# Side-chain replacements in a nanobody against RsfS

The target is the ribosomal silencing factor RsfS from Gammaproteobacteria.

Target sequence: MNSKNIELSLVNELDNSKAHDVVTINVSKITSEMMSMIIATGNSTRHVRSVSMAITEFAKNQDIKVIGIEGQNSGEWVLIDLGDTVVHVMLSETRKLYDLEKLWSQPKSAS

Starting nanobody, numbered sequentially along the chain: QVQLVESGGGSVQAGGSLRLSCVASGDISFLLSMGWFRQAPGKEREGVAALRVVFGSTYYADSVKGRFTVSLDNAKNTVYLQMNSLKPEDTALYYCAASNRIFRNILSAEKYSYWGQGTQVTVSA

All structures and outcomes here come from a model's predictions, and none is measured in the laboratory.

## Step 1: p.Arg101Ala + p.Arg104Trp + p.Ser113Leu

These CDR3 replacements make the design far less likely to bind, by the model, than the starting nanobody, which remains the incumbent (the best design so far). In the incumbent, Arg101 hydrogen-bonds to the backbone of target Leu103 and Gln106. The binder's Arg104 forms a salt bridge with target Asp81 and hydrogen-bonds to the backbone of Glu33 and Gly83, while its Ser113 only grazes the target. Alanine and tryptophan cannot reproduce the arginines' polar networks, a plausible cause, although the variant has no reliable placement to inspect.

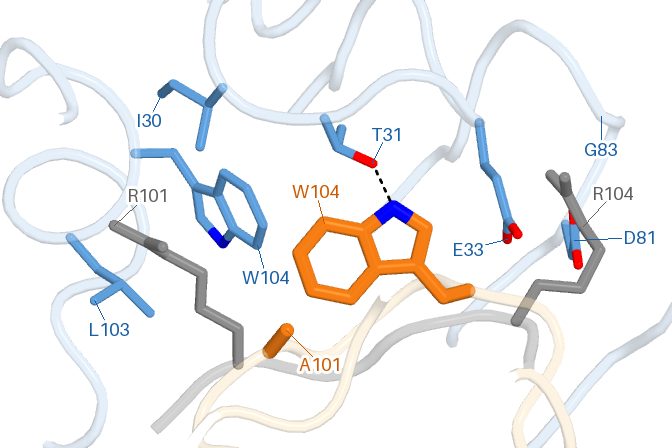
Binder p.Arg104Trp and p.Arg101Ala near target Glu33, Asp81, Leu103 and Trp104, with old side chains gray, new ones orange and target residues blue. Only one of the repeated predictions is pictured each time, with dashes for its possible hydrogen bonds; the text follows the consensus of the predictions, so the two can differ.

## Step 2: p.Ser57Asn + p.Arg101Leu + p.Phe103Met

The model rates this variant far less likely to bind and cannot place it with confidence. In the incumbent, CDR2 Ser57 hydrogen-bonds to target Glu70, and CDR3 Phe103 lies against target Thr31 and Trp104. Asparagine changes the reach of the hydrogen-bond donor, methionine removes a flat ring, and leucine cannot make Arg101's side-chain hydrogen bonds. Their separate effects are unknown.

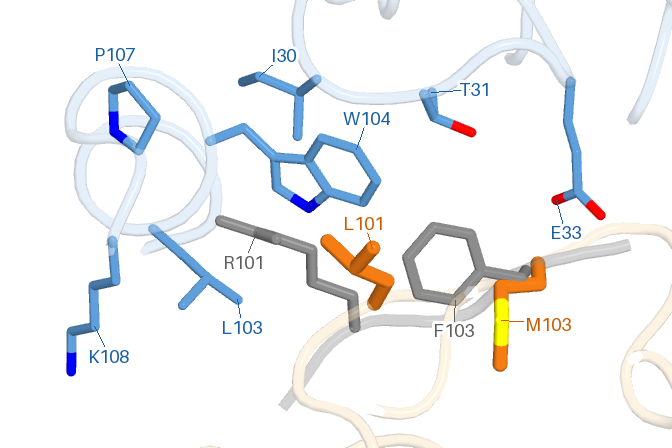
Binder p.Arg101Leu and p.Phe103Met near target Thr31, Leu103 and Trp104.

## Step 3: p.Arg101Phe

With this single CDR3 replacement, the design is more likely to bind, by the model, and becomes the incumbent. The arginine's hydrogen bonds to the target backbone disappear. Phenylalanine keeps the contact with target Trp104 and also rests against Ile30 and Leu103. This nonpolar patch apparently suits a hydrophobic ring better than a charged group, so losing those hydrogen bonds is unlikely to explain the earlier steps by itself.

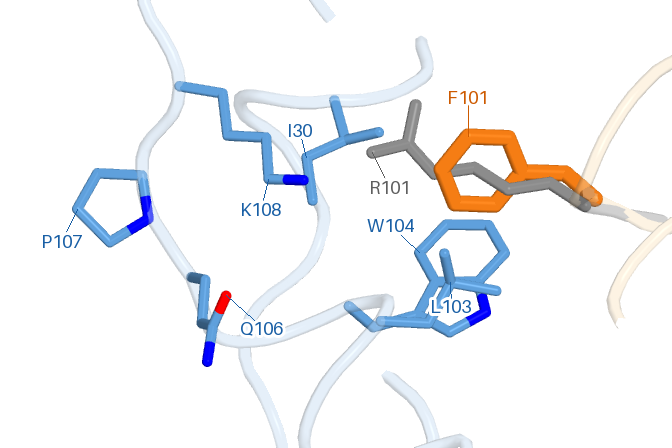
Binder p.Arg101Phe with target Ile30, Leu103 and Trp104.

## Step 4: p.Ile102Tyr

The predicted chance of binding is about the same, so the incumbent keeps Ile102. This CDR3 residue sits against target Trp77 and Leu79. Tyrosine gives up Trp77, keeps Leu79, reaches Val86 and hydrogen-bonds to Asp81. Nearby, binder Lys111 gains a salt bridge with target Glu33, while binder Asn105 loses its backbone hydrogen bond to that residue. Gains and losses seem to cancel.

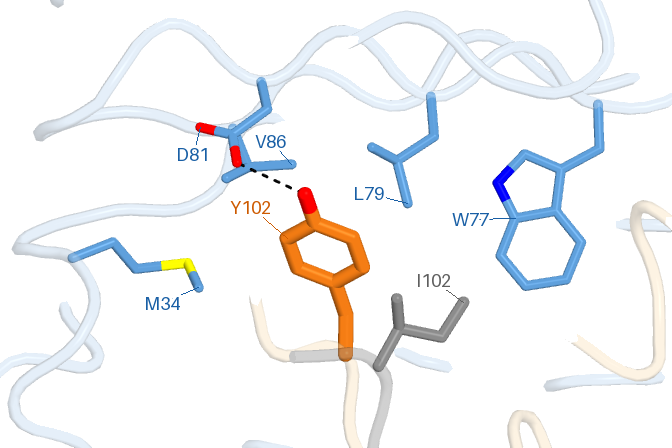
Binder p.Ile102Tyr with target Trp77, Leu79, Asp81 and Val86.

## Step 5: p.Arg52Tyr

By the model, this CDR2 variant is about as likely to bind as the incumbent, and it is not kept. Arg52 forms a salt bridge with target Glu70, whereas tyrosine simply leans against the glutamate. Binder Asn100 also loses contact with target Leu103. The salt bridge looks dispensable here, perhaps because binder Ser57 and Tyr59 still supply hydrogen bonds to Glu70.

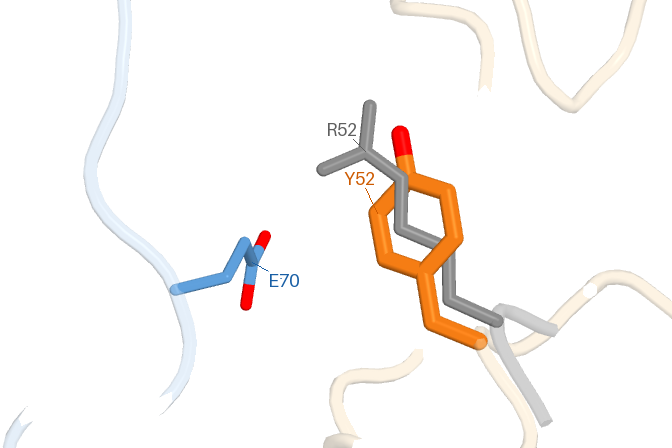
Binder p.Arg52Tyr beside target Glu70.

## Step 6: p.Leu32Phe + p.Phe55Lys + p.Ser57Pro + p.Phe101Tyr

Binding becomes far less likely in the prediction, which yields no dependable complex. In the incumbent, CDR1 Leu32 touches target Trp77 and Tyr98, and CDR2 Phe55 covers target Glu70, Gly71, Trp77 and Leu79. Lysine brings a charge to that partly hydrophobic surface, and proline removes the hydroxyl that Ser57 offers Glu70. Either could be costly, as could the added bulk at binder positions 32 and 101.

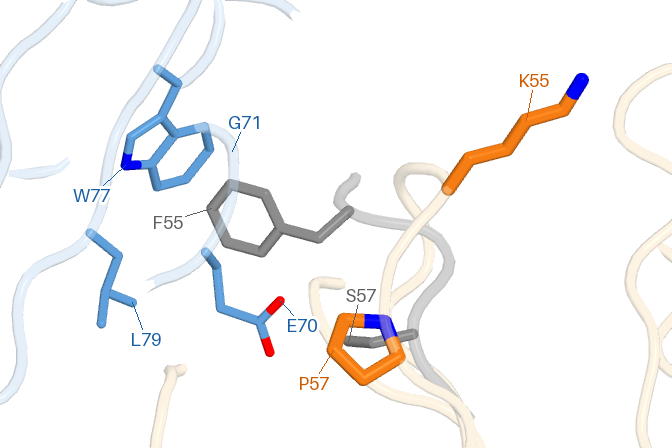
Binder p.Phe55Lys and p.Ser57Pro, superimposed on the earlier design's pose, near target Glu70, Gly71, Trp77 and Leu79.

## Step 7: p.Tyr59Ile + p.Phe101Trp + p.Ile102Arg + p.Asn105Asp

This combination is far less likely to bind, by the model, and its position on the target is uncertain. Isoleucine cannot make CDR2 Tyr59's hydrogen bond to target Glu70. In CDR3, arginine puts a charge where Ile102 meets target Trp77 and Leu79, aspartate may repel target Glu33, and tryptophan enlarges the ring at 101. No single cause can be identified.

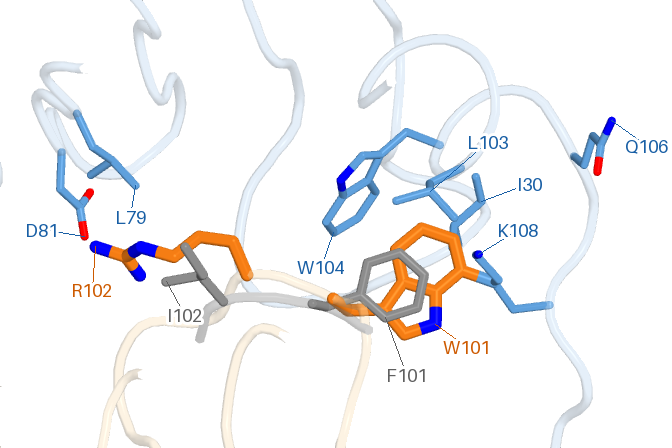
Binder p.Phe101Trp and p.Ile102Arg near target Ile30, Leu79, Asp81 and Trp104.

## Step 8: p.Phe55Tyr

One added hydroxyl in CDR2 leaves the design far less likely to bind, according to the model. The incumbent's Phe55 fits against target Glu70, Gly71, Trp77 and Leu79, but the tyrosine variant has no trustworthy placement. A reasonable inference is that this site fits phenylalanine closely, leaving the hydroxyl without room or without a partner. Even a conservative replacement can have a large predicted effect.

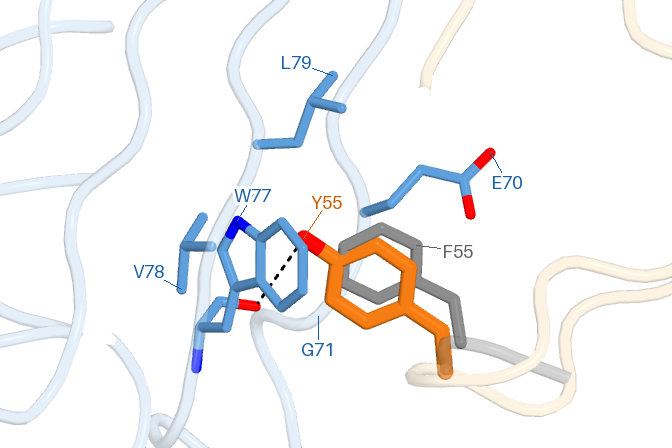
Binder p.Phe55Tyr with target Glu70, Gly71, Trp77 and Leu79.

## Step 9: p.Phe30Leu + p.Leu32Phe + p.Phe55Gly + p.Asn100Gly

The model finds this design far less likely to bind and settles on no clear arrangement. Glycine strips away both the Phe55 ring and the CDR3 Asn100 side chain, which touches target Leu103. In CDR1, Phe30 only brushes target Leu97, while Leu32 has firmer contacts. Given step 8, losing Phe55 is the leading suspect, though it is not isolated here.

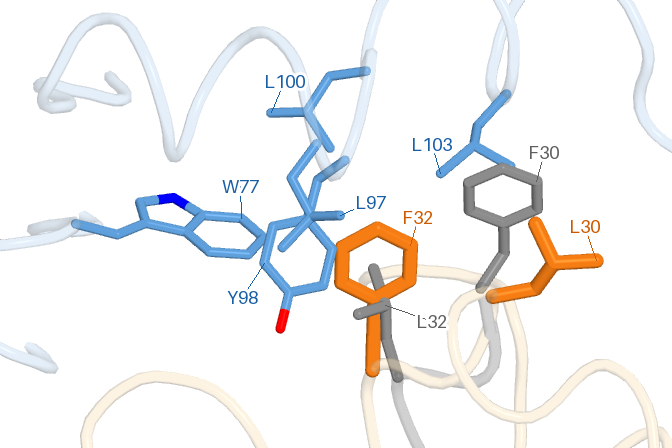
Binder p.Leu32Phe and p.Phe30Leu near target Trp77, Leu97 and Tyr98.

## Step 10: p.Tyr59Arg + p.Asn100Thr + p.Ile102Arg + p.Phe103Ile

Against the incumbent, the variant is predicted to be far less likely to bind. Binder Phe103 by now makes only a glancing contact with target Glu33, but Tyr59, Asn100 and Ile102 all engage the target. As in step 7, the Tyr59 hydroxyl goes and arginine replaces the hydrophobic Ile102. Either may matter, and the predicted complex is too uncertain to tell.

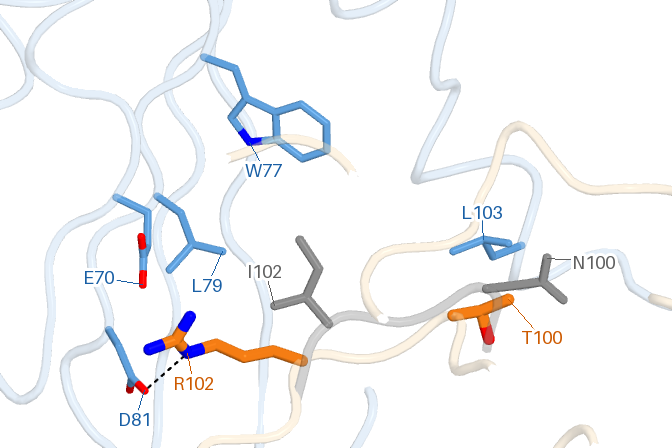
Binder p.Ile102Arg and p.Asn100Thr near target Trp77, Leu79, Asp81 and Leu103.

## Step 11: p.Ser29Ala

This CDR1 replacement leaves the modelled likelihood of binding essentially unchanged, and the incumbent stays. Ser29 only skims target Tyr98, and alanine makes no consistent contact, although neighboring binder Phe30 settles against target Leu97. The serine hydroxyl apparently contributes little.

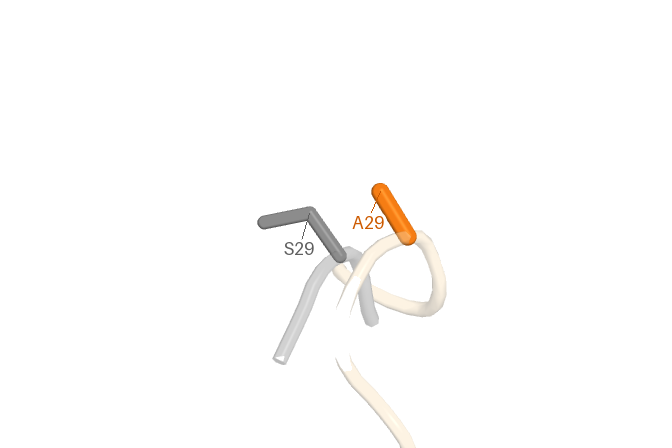
Binder p.Ser29Ala, with no target residue close enough to be drawn.

## Step 12: p.Phe101Ile

Isoleucine at this CDR3 position makes the design less likely to bind, by the model, so phenylalanine stays. Of the ring's target partners, Ile30, Leu103 and Trp104, isoleucine retains only Trp104. Binder Asn100 loses target Leu103 too, and a new contact between binder Ile102 and target His88 does not compensate. Hydrophobicity alone seems insufficient, since the shorter, branched side chain fails to span the patch.

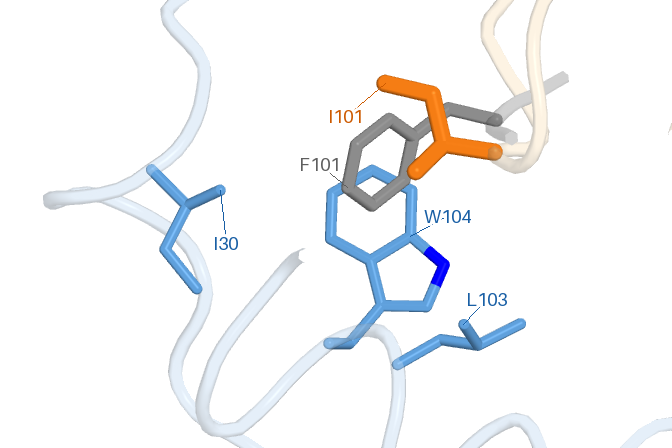
Binder p.Phe101Ile with target Ile30, Leu103 and Trp104.

## Step 13: p.Phe55Trp + p.Asn100Tyr + p.Arg104Trp

These replacements give a design far less likely to bind, by the model, with no convincing placement. Larger rings may crowd the sites of binder Phe55 and Asn100. As in step 1, replacing binder Arg104 also removes the charge that pairs with target Asp81. That repetition suggests the arginine matters, but other replacements accompany its loss both times.

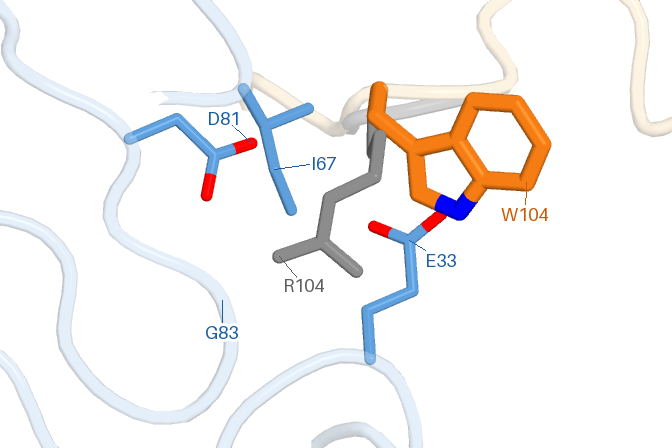
Binder p.Arg104Trp, superimposed on the earlier design's pose, near target Glu33, Ile67, Asp81 and Gly83.

## Step 14: p.Ser29Gly + p.Phe55Tyr + p.Phe101Tyr + p.Phe103Glu

The prediction makes this variant far less likely to bind and leaves its orientation unresolved. It includes p.Phe55Tyr, which causes a large drop by itself in step 8 and could account for this one. Little can therefore be learned about glycine in CDR1, a hydroxyl on the binder's ring at 101, or glutamate near the like-charged target Glu33.

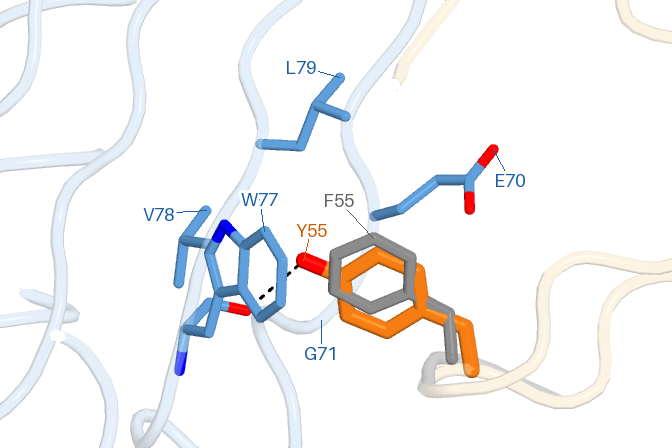
Binder p.Phe55Tyr near target Glu70, Gly71, Trp77 and Leu79.

## Step 15: p.Ser29Leu + p.Phe30Trp + p.Lys111Asn

By the model, this design is far more likely to bind, and it becomes the incumbent. Both CDR1 positions previously had only marginal contacts. Now binder Leu29 nestles against target Leu97 and Tyr98, while Trp30 lies against target Tyr98 and Leu103 and hydrogen-bonds to the Tyr98 backbone. Tryptophan suits such a spot because it combines a broad nonpolar face with an NH donor. CDR3 position 111 stays peripheral.

The neighbors adjust as well. Binder Leu32 shifts from target Trp77 to Trp104, binder Asn100 gains a backbone hydrogen bond to target Trp104, and Phe101 trades target Leu103 for Thr31. Fuller coverage of the target's helical surface probably explains the gain, but the credit belongs to the replacements jointly.

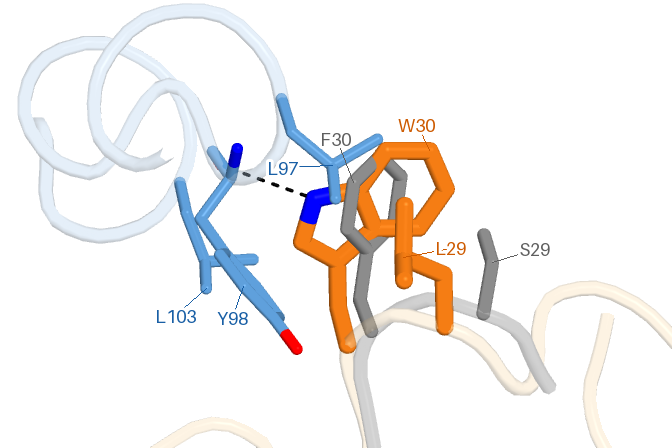
Binder p.Phe30Trp and p.Ser29Leu with target Leu97, Tyr98 and Leu103.

## Step 16: p.Leu32Met + p.Arg52Tyr + p.Phe101Met + p.Phe103Ser

Compared with the new incumbent, this variant is far less likely to bind in the model. Binder Phe101 contacts target Val27, Ile30, Thr31, Met34, Met37 and Trp104, whereas methionine keeps only Ile30 and Trp104. Binder Met32 touches target Trp77 instead of Tyr98 and Trp104, Leu29 loses its contacts, and Trp30 loses its hydrogen bond. Binder Tyr52 gives up the Glu70 salt bridge, while Ser103 exchanges packing for a hydrogen bond to target Glu33. Since p.Arg52Tyr alone is neutral in step 5, the eroded CDR1 and CDR3 packing is the likelier cause.

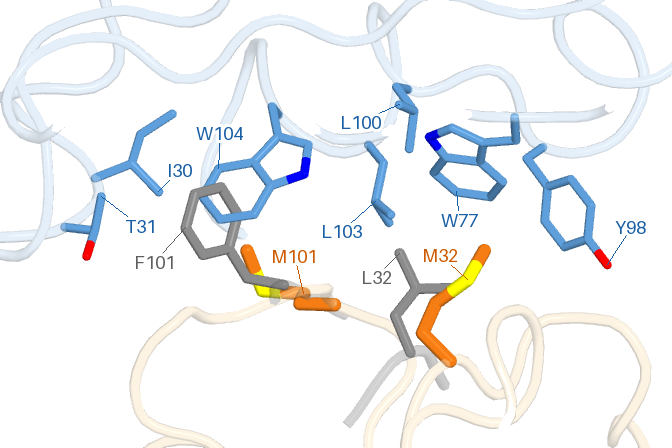
Binder p.Phe101Met and p.Leu32Met near target Ile30, Trp77, Tyr98 and Trp104.

## Step 17: p.Phe55Lys + p.Tyr59Arg + p.Phe101Ile + p.Ile102Leu

Here the model judges binding far less likely and offers no reliable complex. The variant loses the binder's rings at 55 and 101, both sensitive to single replacements in steps 8 and 12. Those losses may suffice, masking any effect of arginine near target Glu70 or leucine near target Trp77 and Leu79.

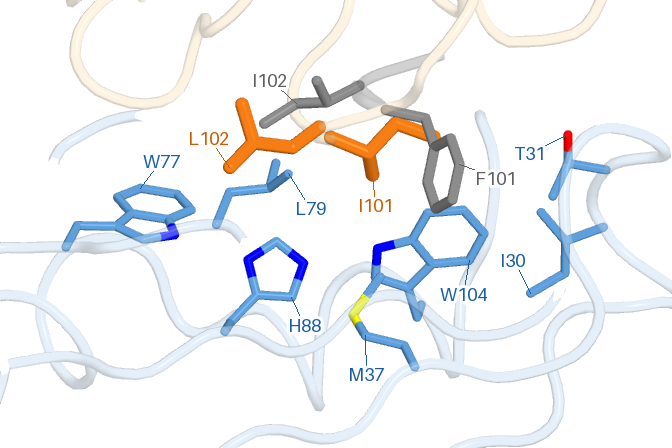
Binder p.Phe101Ile and p.Ile102Leu near target Ile30, Trp77, Leu79 and Trp104.

## Step 18: p.Arg52Tyr + p.Tyr59Trp + p.Asn100Tyr + p.Ile102Pro

The resulting design is far less likely to bind, by the model, and cannot be placed securely. Two of the binder's polar partners for target Glu70 change at once. In CDR3, tyrosine adds bulk beside target Leu103 and Trp104, while proline constrains the backbone where Ile102 meets target Trp77 and Leu79. A distorted loop is one possible explanation.

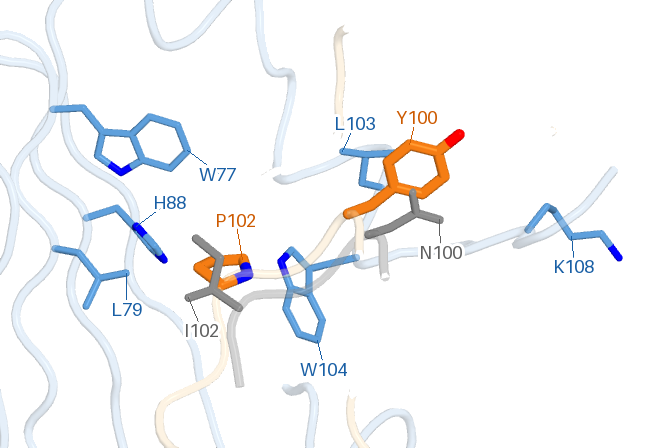
Binder p.Ile102Pro and p.Asn100Tyr near target Trp77, Leu79, Leu103 and Trp104.

## Step 19: p.Ile28Thr + p.Arg52Lys + p.Ile106Met + p.Glu110Ser

Together these replacements make the design more likely to bind, by the model, and it takes over as incumbent. In CDR2, Lys52 preserves the arginine's packing and salt bridge with target Glu70. Binder positions 28 in CDR1 and 106 and 110 in CDR3 have no persistent target contact before or after. The contacts do not explain this gain.

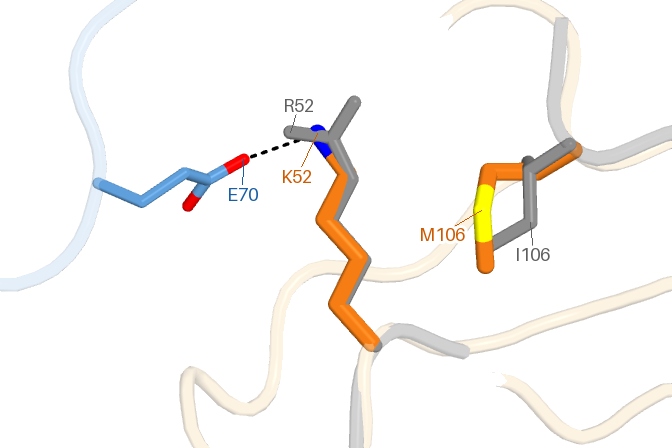
Binder p.Arg52Lys and p.Ile106Met, with target Glu70.

## The resulting design

The step 19 design is the best overall and carries the replacements from steps 3, 15 and 19. The model is confident in its interface and rates it far more likely to bind than the starting nanobody.

Final sequence: QVQLVESGGGSVQAGGSLRLSCVASGDTLWLLSMGWFRQAPGKEREGVAALKVVFGSTYYADSVKGRFTVSLDNAKNTVYLQMNSLKPEDTALYYCAASNFIFRNMLSASNYSYWGQGTQVTVSA

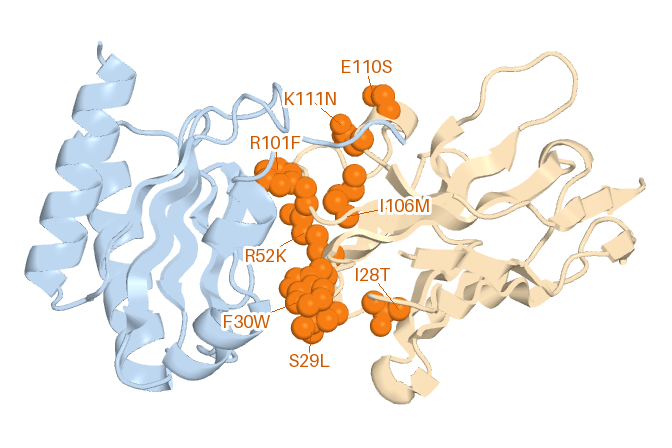
The whole final complex, with the target pale blue, the binder pale orange and side chains that differ from the start as orange spheres.

## What this target wants from a binder

The predictions favor well-fitted hydrophobic side chains from all three CDRs, with the clearest evidence at binder positions 55 and 101. Phenylalanine at 55 covers the site around target Gly71, Trp77 and Leu79, where even tyrosine is strongly disfavored. Phenylalanine at 101 spans the patch around target Ile30 and Trp104 and outperforms both arginine and isoleucine. In CDR1, Leu29 and Trp30, supported as a pair, join Leu32 on the target's helical surface around Leu97, Tyr98, Leu103 and Trp104. Binder Val54 and Ile102 add nonpolar contact with target Trp77, although 102 also tolerates tyrosine.

The favored designs also give the target's acidic residues polar partners. Binder Lys52, Ser57 and Tyr59 surround target Glu70, though a positive charge at 52 appears optional. Binder Arg104 pairs with target Asp81 and, with Asn105, hydrogen-bonds to target Glu33. The case for keeping binder residues 57, 59, 104 and 105 rests on their contacts and on combined replacements only.

The predictions argue against altering Phe55 or trading Phe101 for an aliphatic side chain. More tentatively, they disfavor arginine or proline at binder position 102, removal of Arg104, and changes that strip several established contacts at once.